# A Helical Minibinder Against a Winged Helix DNA-Binding Protein

The starting design was a 64-residue minibinder that laid two helices against a winged helix DNA-binding protein from Alphaproteobacteria. All structures and outcomes described here were predicted by computation and have not been verified by measurement.

Target sequence, possibly one domain of the protein: MAAKPIPENPKPEAPGEDSKVENRLLKSHFVRALGQLERLHRCLLELIKLELERQIEDSEVTSAQAVFLYNIGDGKLSATELRVRGYYTGSNLSYTIARLVEGGYLNYERAPQDKRVVRLSLTDKGQQIRAMVAAIYEGHVPVLEEKGVTAEDLERLVSALKRLEHYWAEHIRYGF

Starting binder sequence: LKLTFKTSEEAIELLYGLIKAFEEIKNNPDATDEEEEELWDLMDAYQEGFKEYHKRKAAEKAAQ

The two are predicted to dock like this:
């Protein structure tokens, strides 16, 4: 009967030369990814702006507001649910809501069964903007296939973005 | 209470203030039901003033 050696977890090694090279590569990719995200976001807002100008003469809605209406969707959301989803923060969220309610795109109502809860939903006018944004997204899907952008690529991208977002949200909330 | 608005920005600023007040009430464990209902009364007044303002603005645009 032979004694089985106790498995040992390897002691974490101090960073070596390979770890330093990996850190430099990670930094390089991270910084480039952040720059690309910023540029992609501006491109998206410009595409939406052009479509707003094409479909709606003298549009009262900015492209950022059109994306906001799209993100609310066709259901009813509380203001708390919007903040938890992380799309918008603080005074900017409240002001965006106020502008869209005044413009007739958004409803701001007390919930029927809980007067302490505020519900947000799109008006018919807001639904038109949402539908326009949805059509832009859907119209680009075949182009993604042509450009070789796969569902797997996008899944990996979303996974990485969610990890970064979670880390930064915790850092902002708890200050570590 | 009757609210009137001269500009869209006045209506937006009042509604913005209302939204901030609702957030403060929700986050305040000492807030009373009376304070909350007062905000909803003001919200109702806002909605009436908003309807009147946009009716007036539509009439002005049609007369151009």
């Amino acid at each position: 009967m032979a004694a089985k050696p106790i498995p040992e977890n390897p002691k974490p090694e101090a960073p070596g030369e390979d770890s330093k090279v990996e850190n430099r590569l990670l930094k390089s990719h991270f910084v480039r990814a952040l720059g690309q995200l910023e540029r992609l976001h501006r491109c998206l807002l410009e595409l939406i702006k052009l479509e707003l100008e094409r479909q709606i003469e003298d549009s009262e809605v900015t492209s950022a507001q059109a994306v906001f209406l799209y993100n609310i969707g066709d259901g009813k959301l509380s203001a708390t649910e919007l903040r938890v989803r992380g799309y918008y923060t603080g005074s900017n969220l409240s002001y965006t809501i106020a502008r869209l309610v005044e413009g007739g795109y958004l409803n701001y109502e007390r919930a029927p069964q809980d007067k302490r809860v505020v519900r947000l939903s799109l008006t018919d006018k807001g639904q038109q903007i949402r539908a326009m944004v949805a059509a832009i997204y859907e119209g680009h899907v075949p182009v993604l296939e042509e450009k070789g952008v796969t569902a797997e690529d996008l899944e990996r991208l979303v996974s990485a973005l969610k990890r970064l977002e979670h880390y930064w949200a915790e850092h902002i909330r708890y200050g570590f | 209470l009757k609210l009137t608005f001269k500009t869209s920005e006045e209506a937006i600023e009042l509604l913005y203030g209302l939204i901030k007040a609702f957030e403060e009430i929700k986050n305040n464990p000492d807030a009373t039901d009376e304070e909350e209902e007062e905000l909803w009364d003001l919200m109702d007044a806002y909605q009436e003033g908003f309807k009147e303002y946009h009716k007036r603005k539509a009439a002005e645009k049609a007369a151009q």

On the binder's first helix, Ile12, Leu15, Tyr16 and Ile19 covered the target helix that included Ser94 through Glu102. On its second, Trp40 and Met43 rested on the target's strands, Glu36 and Glu37 paired with target Arg116 and Arg110, and Phe50 and His54 met target Glu102. Each trial edited the best binder so far, called the incumbent, and was compared with it.

## 1. Phe50 to Trp

Phe50 to Trp was computed to be negative for binding. On the binder's second helix, phenylalanine had rested against target Glu102, whereas the tryptophan variant could not be placed reliably. The larger ring may have been difficult to accommodate there. Phe50 stayed.

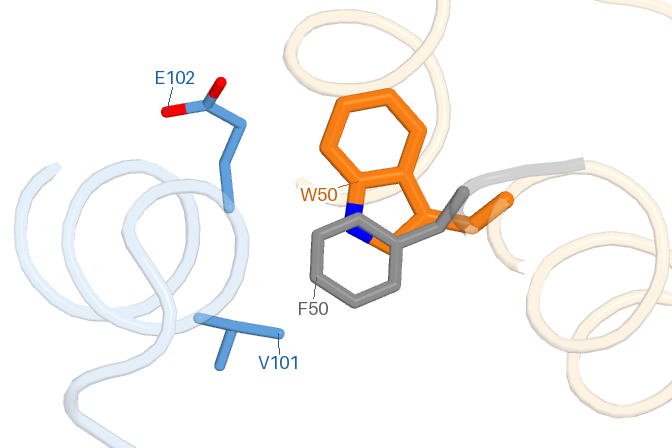
Binder Phe50 to Trp is shown beside target Val101 and Glu102, with the old side chain gray, the new one orange and target residues blue. Here and below, any dashes link polar atoms that lie close in one sampled model; a bond that most other predictions lack is treated as absent in the text.

## 2. Ile19 to Val

Modelling suggested that Ile19 to Val hurt binding. Isoleucine had reached from the first helix to target Ser94, Ile97, Ala98 and Tyr108, but valine gave no dependable pose. One carbon smaller, it perhaps filled this largely nonpolar patch less well. The edit was dropped.

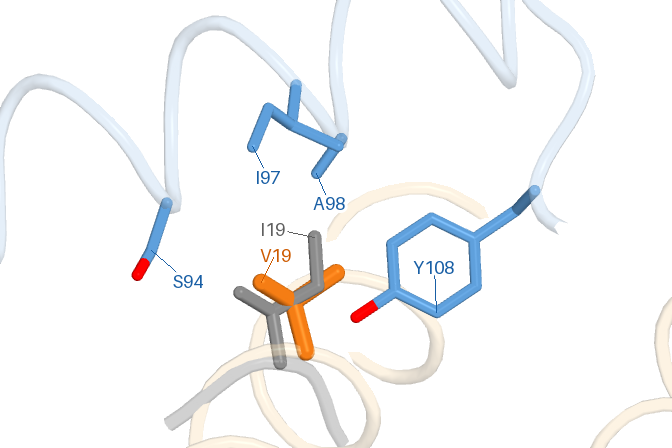
Binder Ile19 to Val is shown with target Ser94, Ile97, Ala98 and Tyr108.

## 3. Trp40 to Ile

The Trp40 to Ile variant was predicted to keep roughly the incumbent's affinity. Tryptophan had covered target Glu109, Arg110 and Val118 and hydrogen-bonded to the backbone of target Lys115. Isoleucine only grazed target Arg110 and Arg116. Among several shifts elsewhere, binder Asp44 gained a salt bridge to target Arg110, which may have offset the loss. Trp40 was retained.

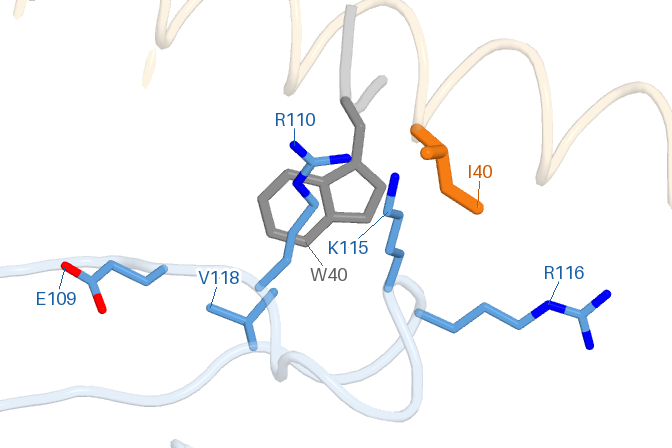
Binder Trp40 to Ile is shown with target Glu109, Arg110, Lys115, Arg116 and Val118.

## 4. Lys20 to Leu

Changing Lys20 to Leu seemed to do little to predicted binding. This first-helix lysine had only brushed target Ser91 and Ser94, and leucine scarcely reached Ser94, so there was probably little surface for it to bury. A new salt bridge between binder Asp33 and target Arg116 brought no evident benefit, and the incumbent stood.

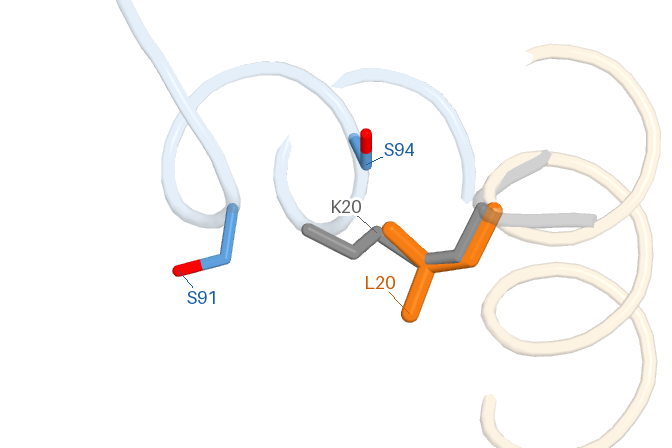
Binder Lys20 to Leu is shown with target Ser91 and Ser94.

## 5. Ala11 to Tyr and Ile19 to Leu

The variant combining Ala11 to Tyr and Ile19 to Leu performed worse than the incumbent in the model. On the first helix, Ala11 had lightly touched target Glu102, while Ile19 had occupied the patch around target Ile97. The variant's placement was uncertain. A bulky tyrosine might have crowded the interface, but this trial did not separate the edits, and the pair was set aside.

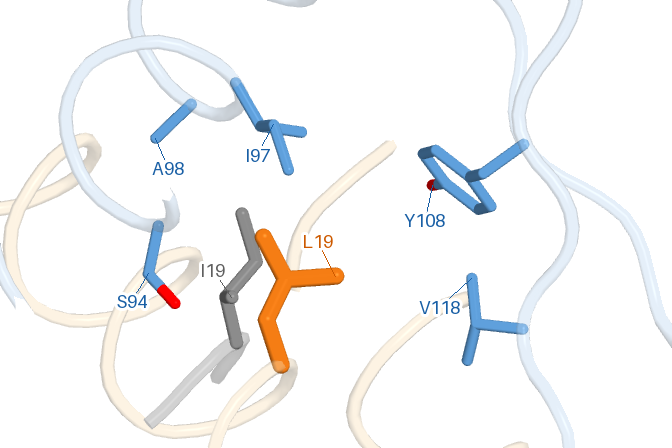
Binder Ile19 to Leu is shown with target Ser94, Ile97, Ala98, Tyr108 and Val118.

## 6. Ile12 to Phe and Ile19 to Thr

Together, Ile12 to Phe and Ile19 to Thr were expected to lower affinity. Binder Ile12 had nestled among target Tyr95, Ala98, Arg99 and Glu102, and no convincing arrangement emerged after the edits. A rigid ring may have fitted poorly there, or the small, polar threonine may have suited target Ile97 and Ala98 less well. Neither edit was kept.

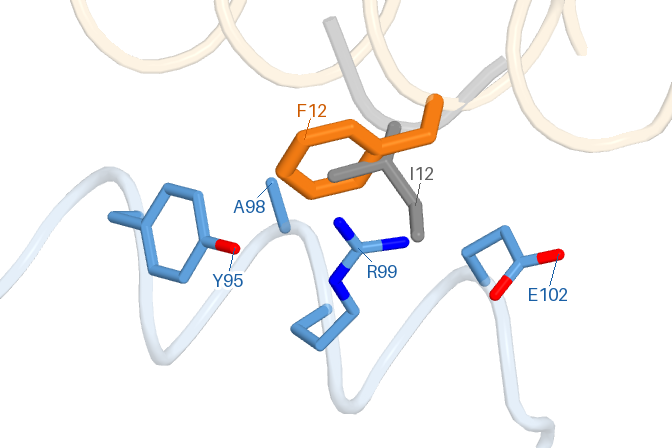
Binder Ile12 to Phe is shown with target Tyr95, Ala98, Arg99 and Glu102.

## 7. Gln47 to Ser

Gln47 to Ser was computed to be strongly negative for binding. This second-helix glutamine had made only glancing contact with target Tyr108, yet the serine variant lacked a reliable pose. So slight a contact did not explain so large a loss. Gln47 stayed.

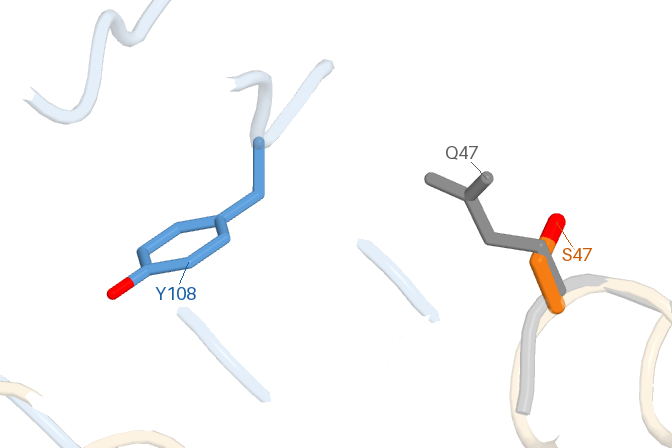
Binder Gln47 to Ser, laid onto the earlier design's pose, is shown with target Tyr108.

## 8. Tyr16 to Gln and Ile19 to Leu

Modelling of Tyr16 to Gln with Ile19 to Leu suggested that the pair helped binding. Gln16 preserved tyrosine's packing against target Ser94 and Tyr95, without its hydrogen bond to target Ser91. Leu19 lay against target Ser94 and Ile97, giving up isoleucine's contacts with Ala98 and Tyr108. Meanwhile, binder Leu15 reached target Tyr108, and binder Met43 gained a backbone hydrogen bond to that tyrosine and packing against target Val118.

A slimmer residue at 16 and different branching at 19 may have let both helices settle, although neither edit could be credited alone. This variant became the incumbent.

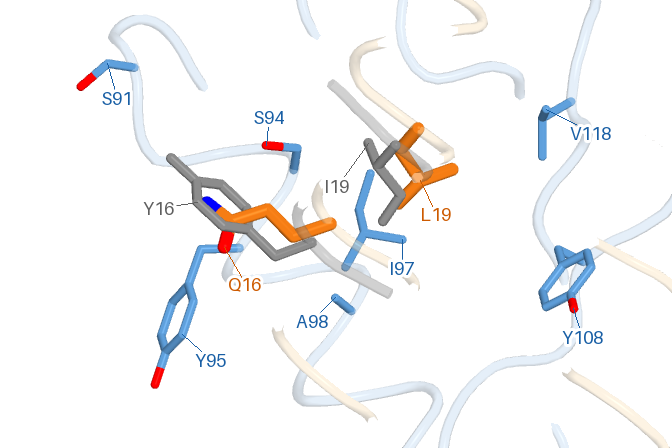
Binder Tyr16 to Gln and Ile19 to Leu are shown with target Ser91, Ser94, Tyr95, Ile97, Ala98, Tyr108 and Val118.

## 9. Ile12 to Asp and Tyr46 to Met

The variant carrying Ile12 to Asp and Tyr46 to Met was predicted to lose a great deal of affinity. It could not be positioned with confidence. Aspartate put a negative charge where isoleucine had packed beside target Ala98 and Glu102, plausibly incurring both burial costs and repulsion. Methionine removed a second-helix ring that had lain against target Tyr108. Either could have mattered, and both were discarded.

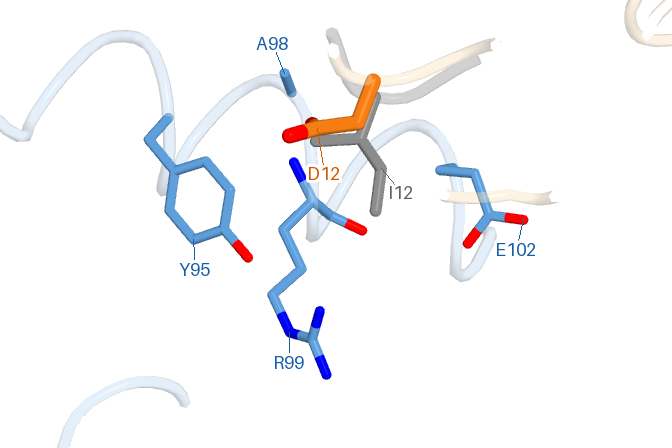
Binder Ile12 to Asp, laid onto the earlier design's pose, is shown with target Tyr95, Ala98, Arg99 and Glu102.

## 10. Phe50 to Asn

Changing Phe50 to Asn seemed to hurt predicted binding. The binder adopted a different pose, in which asparagine made no lasting contact with the target. In this sequence, the ring's packing against target Glu102 may have helped hold the second helix in place. The incumbent was unchanged.

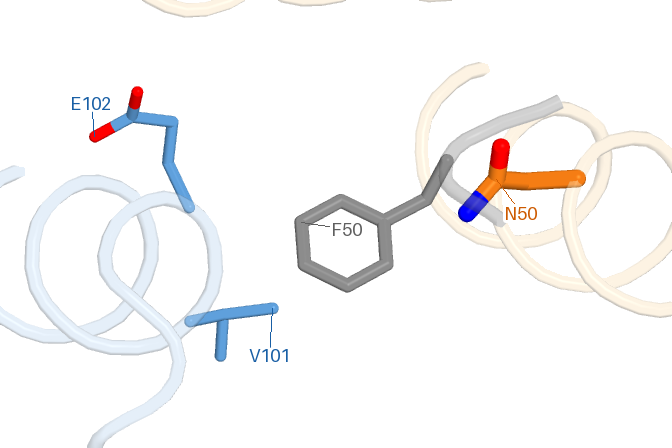
Binder Phe50 to Asn is shown with target Val101 and Glu102.

## 11. Gln16 to Arg

Against the target, the modelled Gln16 to Arg variant performed far worse than the incumbent. Glutamine had fitted against target Ser94 and Tyr95, whereas arginine left the pose unresolved. Since both tyrosine and glutamine had been accommodated, arginine's charge or reach was a plausible cause. Gln16 was kept.

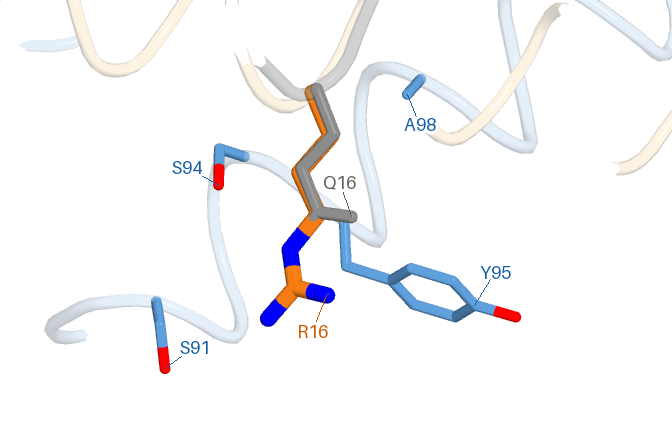
Binder Gln16 to Arg is shown with target Ser91, Ser94, Tyr95 and Ala98.

## 12. Glu36 to Val

Glu36 to Val was expected to raise affinity. Early in the second helix, glutamate had packed against target Arg116 and formed a salt bridge with it. Valine surrendered that bridge but touched both Lys115 and Arg116 of the target loop, while binder Asp33 gained packing and a salt bridge with Lys115. Lysine and arginine have long hydrocarbon stems, which valine may have covered while aspartate supplied the opposing charge. The edit was carried forward.

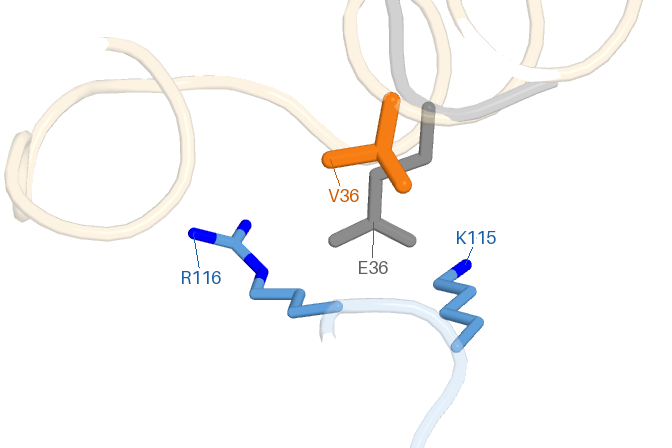
Binder Glu36 to Val is shown with target Lys115 and Arg116.

## 13. Lys26 to Phe and His54 to Asn

Lys26 to Phe with His54 to Asn was computed to be about flat for binding. On the first helix, phenylalanine replaced lysine's hydrogen bond to target Thr80 with packing. On the second, His54 had by then only skimmed target Glu102, and asparagine held no steady contact. Binder Ile25 also reached target Arg116. These small exchanges may have balanced out, and neither edit was adopted.

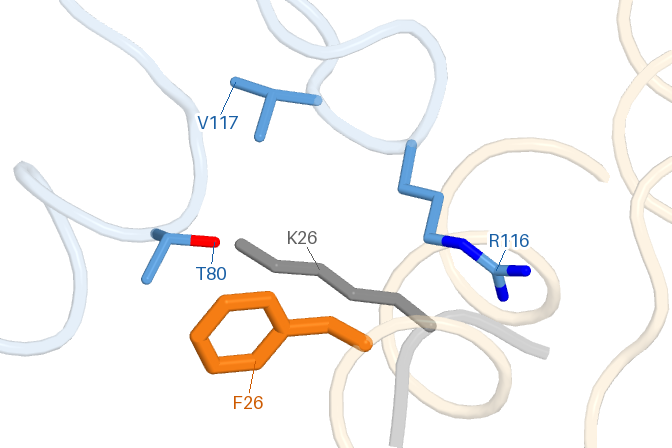
Binder Lys26 to Phe is shown with target Thr80, Arg116 and Val117.

## 14. Phe50 to Asn

Modelled on the incumbent that now carried Val36, Phe50 to Asn appeared to help binding. Asparagine maintained packing against target Glu102 and added a hydrogen bond to its backbone, which a phenyl ring could not offer. Binder Ile25 gained contact with target Arg116, while binder Ser8 and Leu19 lost packing against target Glu102 and Ser94, respectively.

The same edit had fared worse in trial 10, where the only difference was binder Glu36. Val36 may have steadied the far end of the helix enough for asparagine to find its partner. The edit was kept.

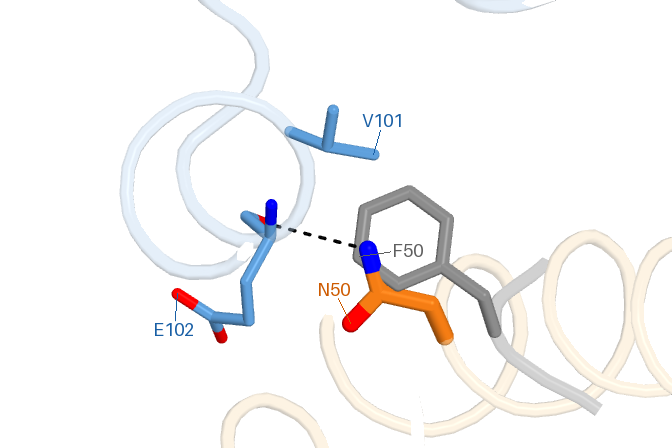
Binder Phe50 to Asn is shown beside target Val101 and Glu102.

## 15. Leu1 to Met

The Leu1 to Met variant was predicted to have about the incumbent's affinity. At the binder's terminal loop, neither side chain consistently engaged the target, which probably explained the indifference. Leu1 remained.

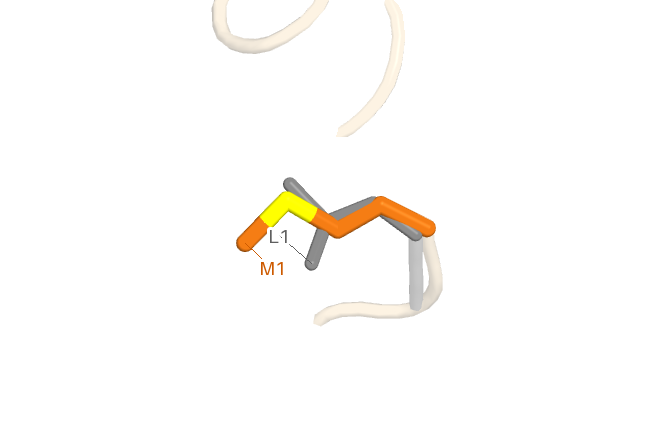
Binder Leu1 to Met is shown with no target residue near enough to draw.

## 16. Trp40 to Gln

Changing Trp40 to Gln seemed to hurt predicted binding severely. Tryptophan had spanned target Tyr108, Glu109, Arg110 and Val118 and hydrogen-bonded to the backbone of target Lys115. Glutamine yielded no trustworthy pose. Because isoleucine had been tolerated, albeit in the starting design, nonpolar character may have mattered more here than hydrogen bonding. Trp40 stayed.

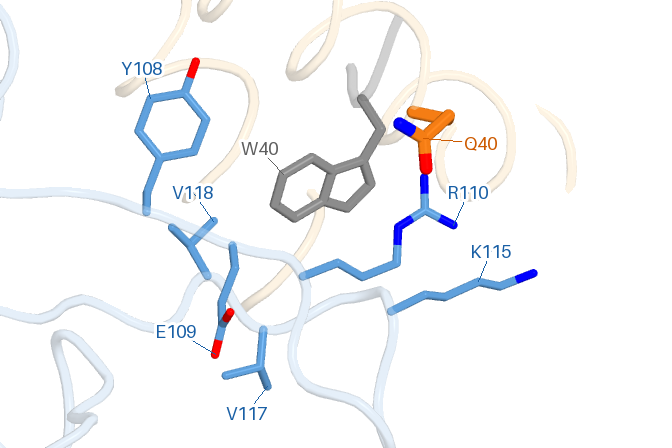
Binder Trp40 to Gln, laid onto the earlier design's pose, is shown with target Tyr108, Glu109, Arg110, Lys115, Val117 and Val118.

## The final design and what the target favored

The best design came from trial 14 and carried Tyr16 to Gln, Ile19 to Leu, Glu36 to Val and Phe50 to Asn. It ranked far above the start, and its interface was predicted with confidence.

Final binder sequence: LKLTFKTSEEAIELLQGLLKAFEEIKNNPDATDEEVEELWDLMDAYQEGNKEYHKRKAAEKAAQ

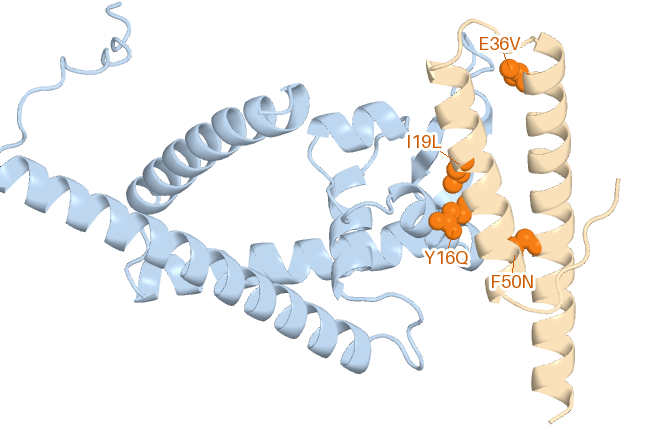
The whole final complex is shown with the target pale blue, the binder pale orange and the side chains that differ from the start as orange spheres.

Along the target helix, the predictions favored aliphatic side chains at binder positions 12, 15 and 19, with neutral Gln16 alongside. Over the target's strands, they favored a nonpolar residue at binder position 40, with binder Met43, Tyr46 and Gln47 around target Tyr108. The target's basic loop was best matched by binder Val36 beside acidic Asp33. Binder Asn50 suited the backbone of target Glu102, but was favored only once Val36 was present.

The predictions disfavored valine at binder position 19, arginine at 16, glutamine at 40, serine at 47 and tryptophan at 50. They also cautioned against phenylalanine or aspartate at 12, tyrosine at 11, threonine at 19 and methionine at 46, although each of those was tried only alongside another edit.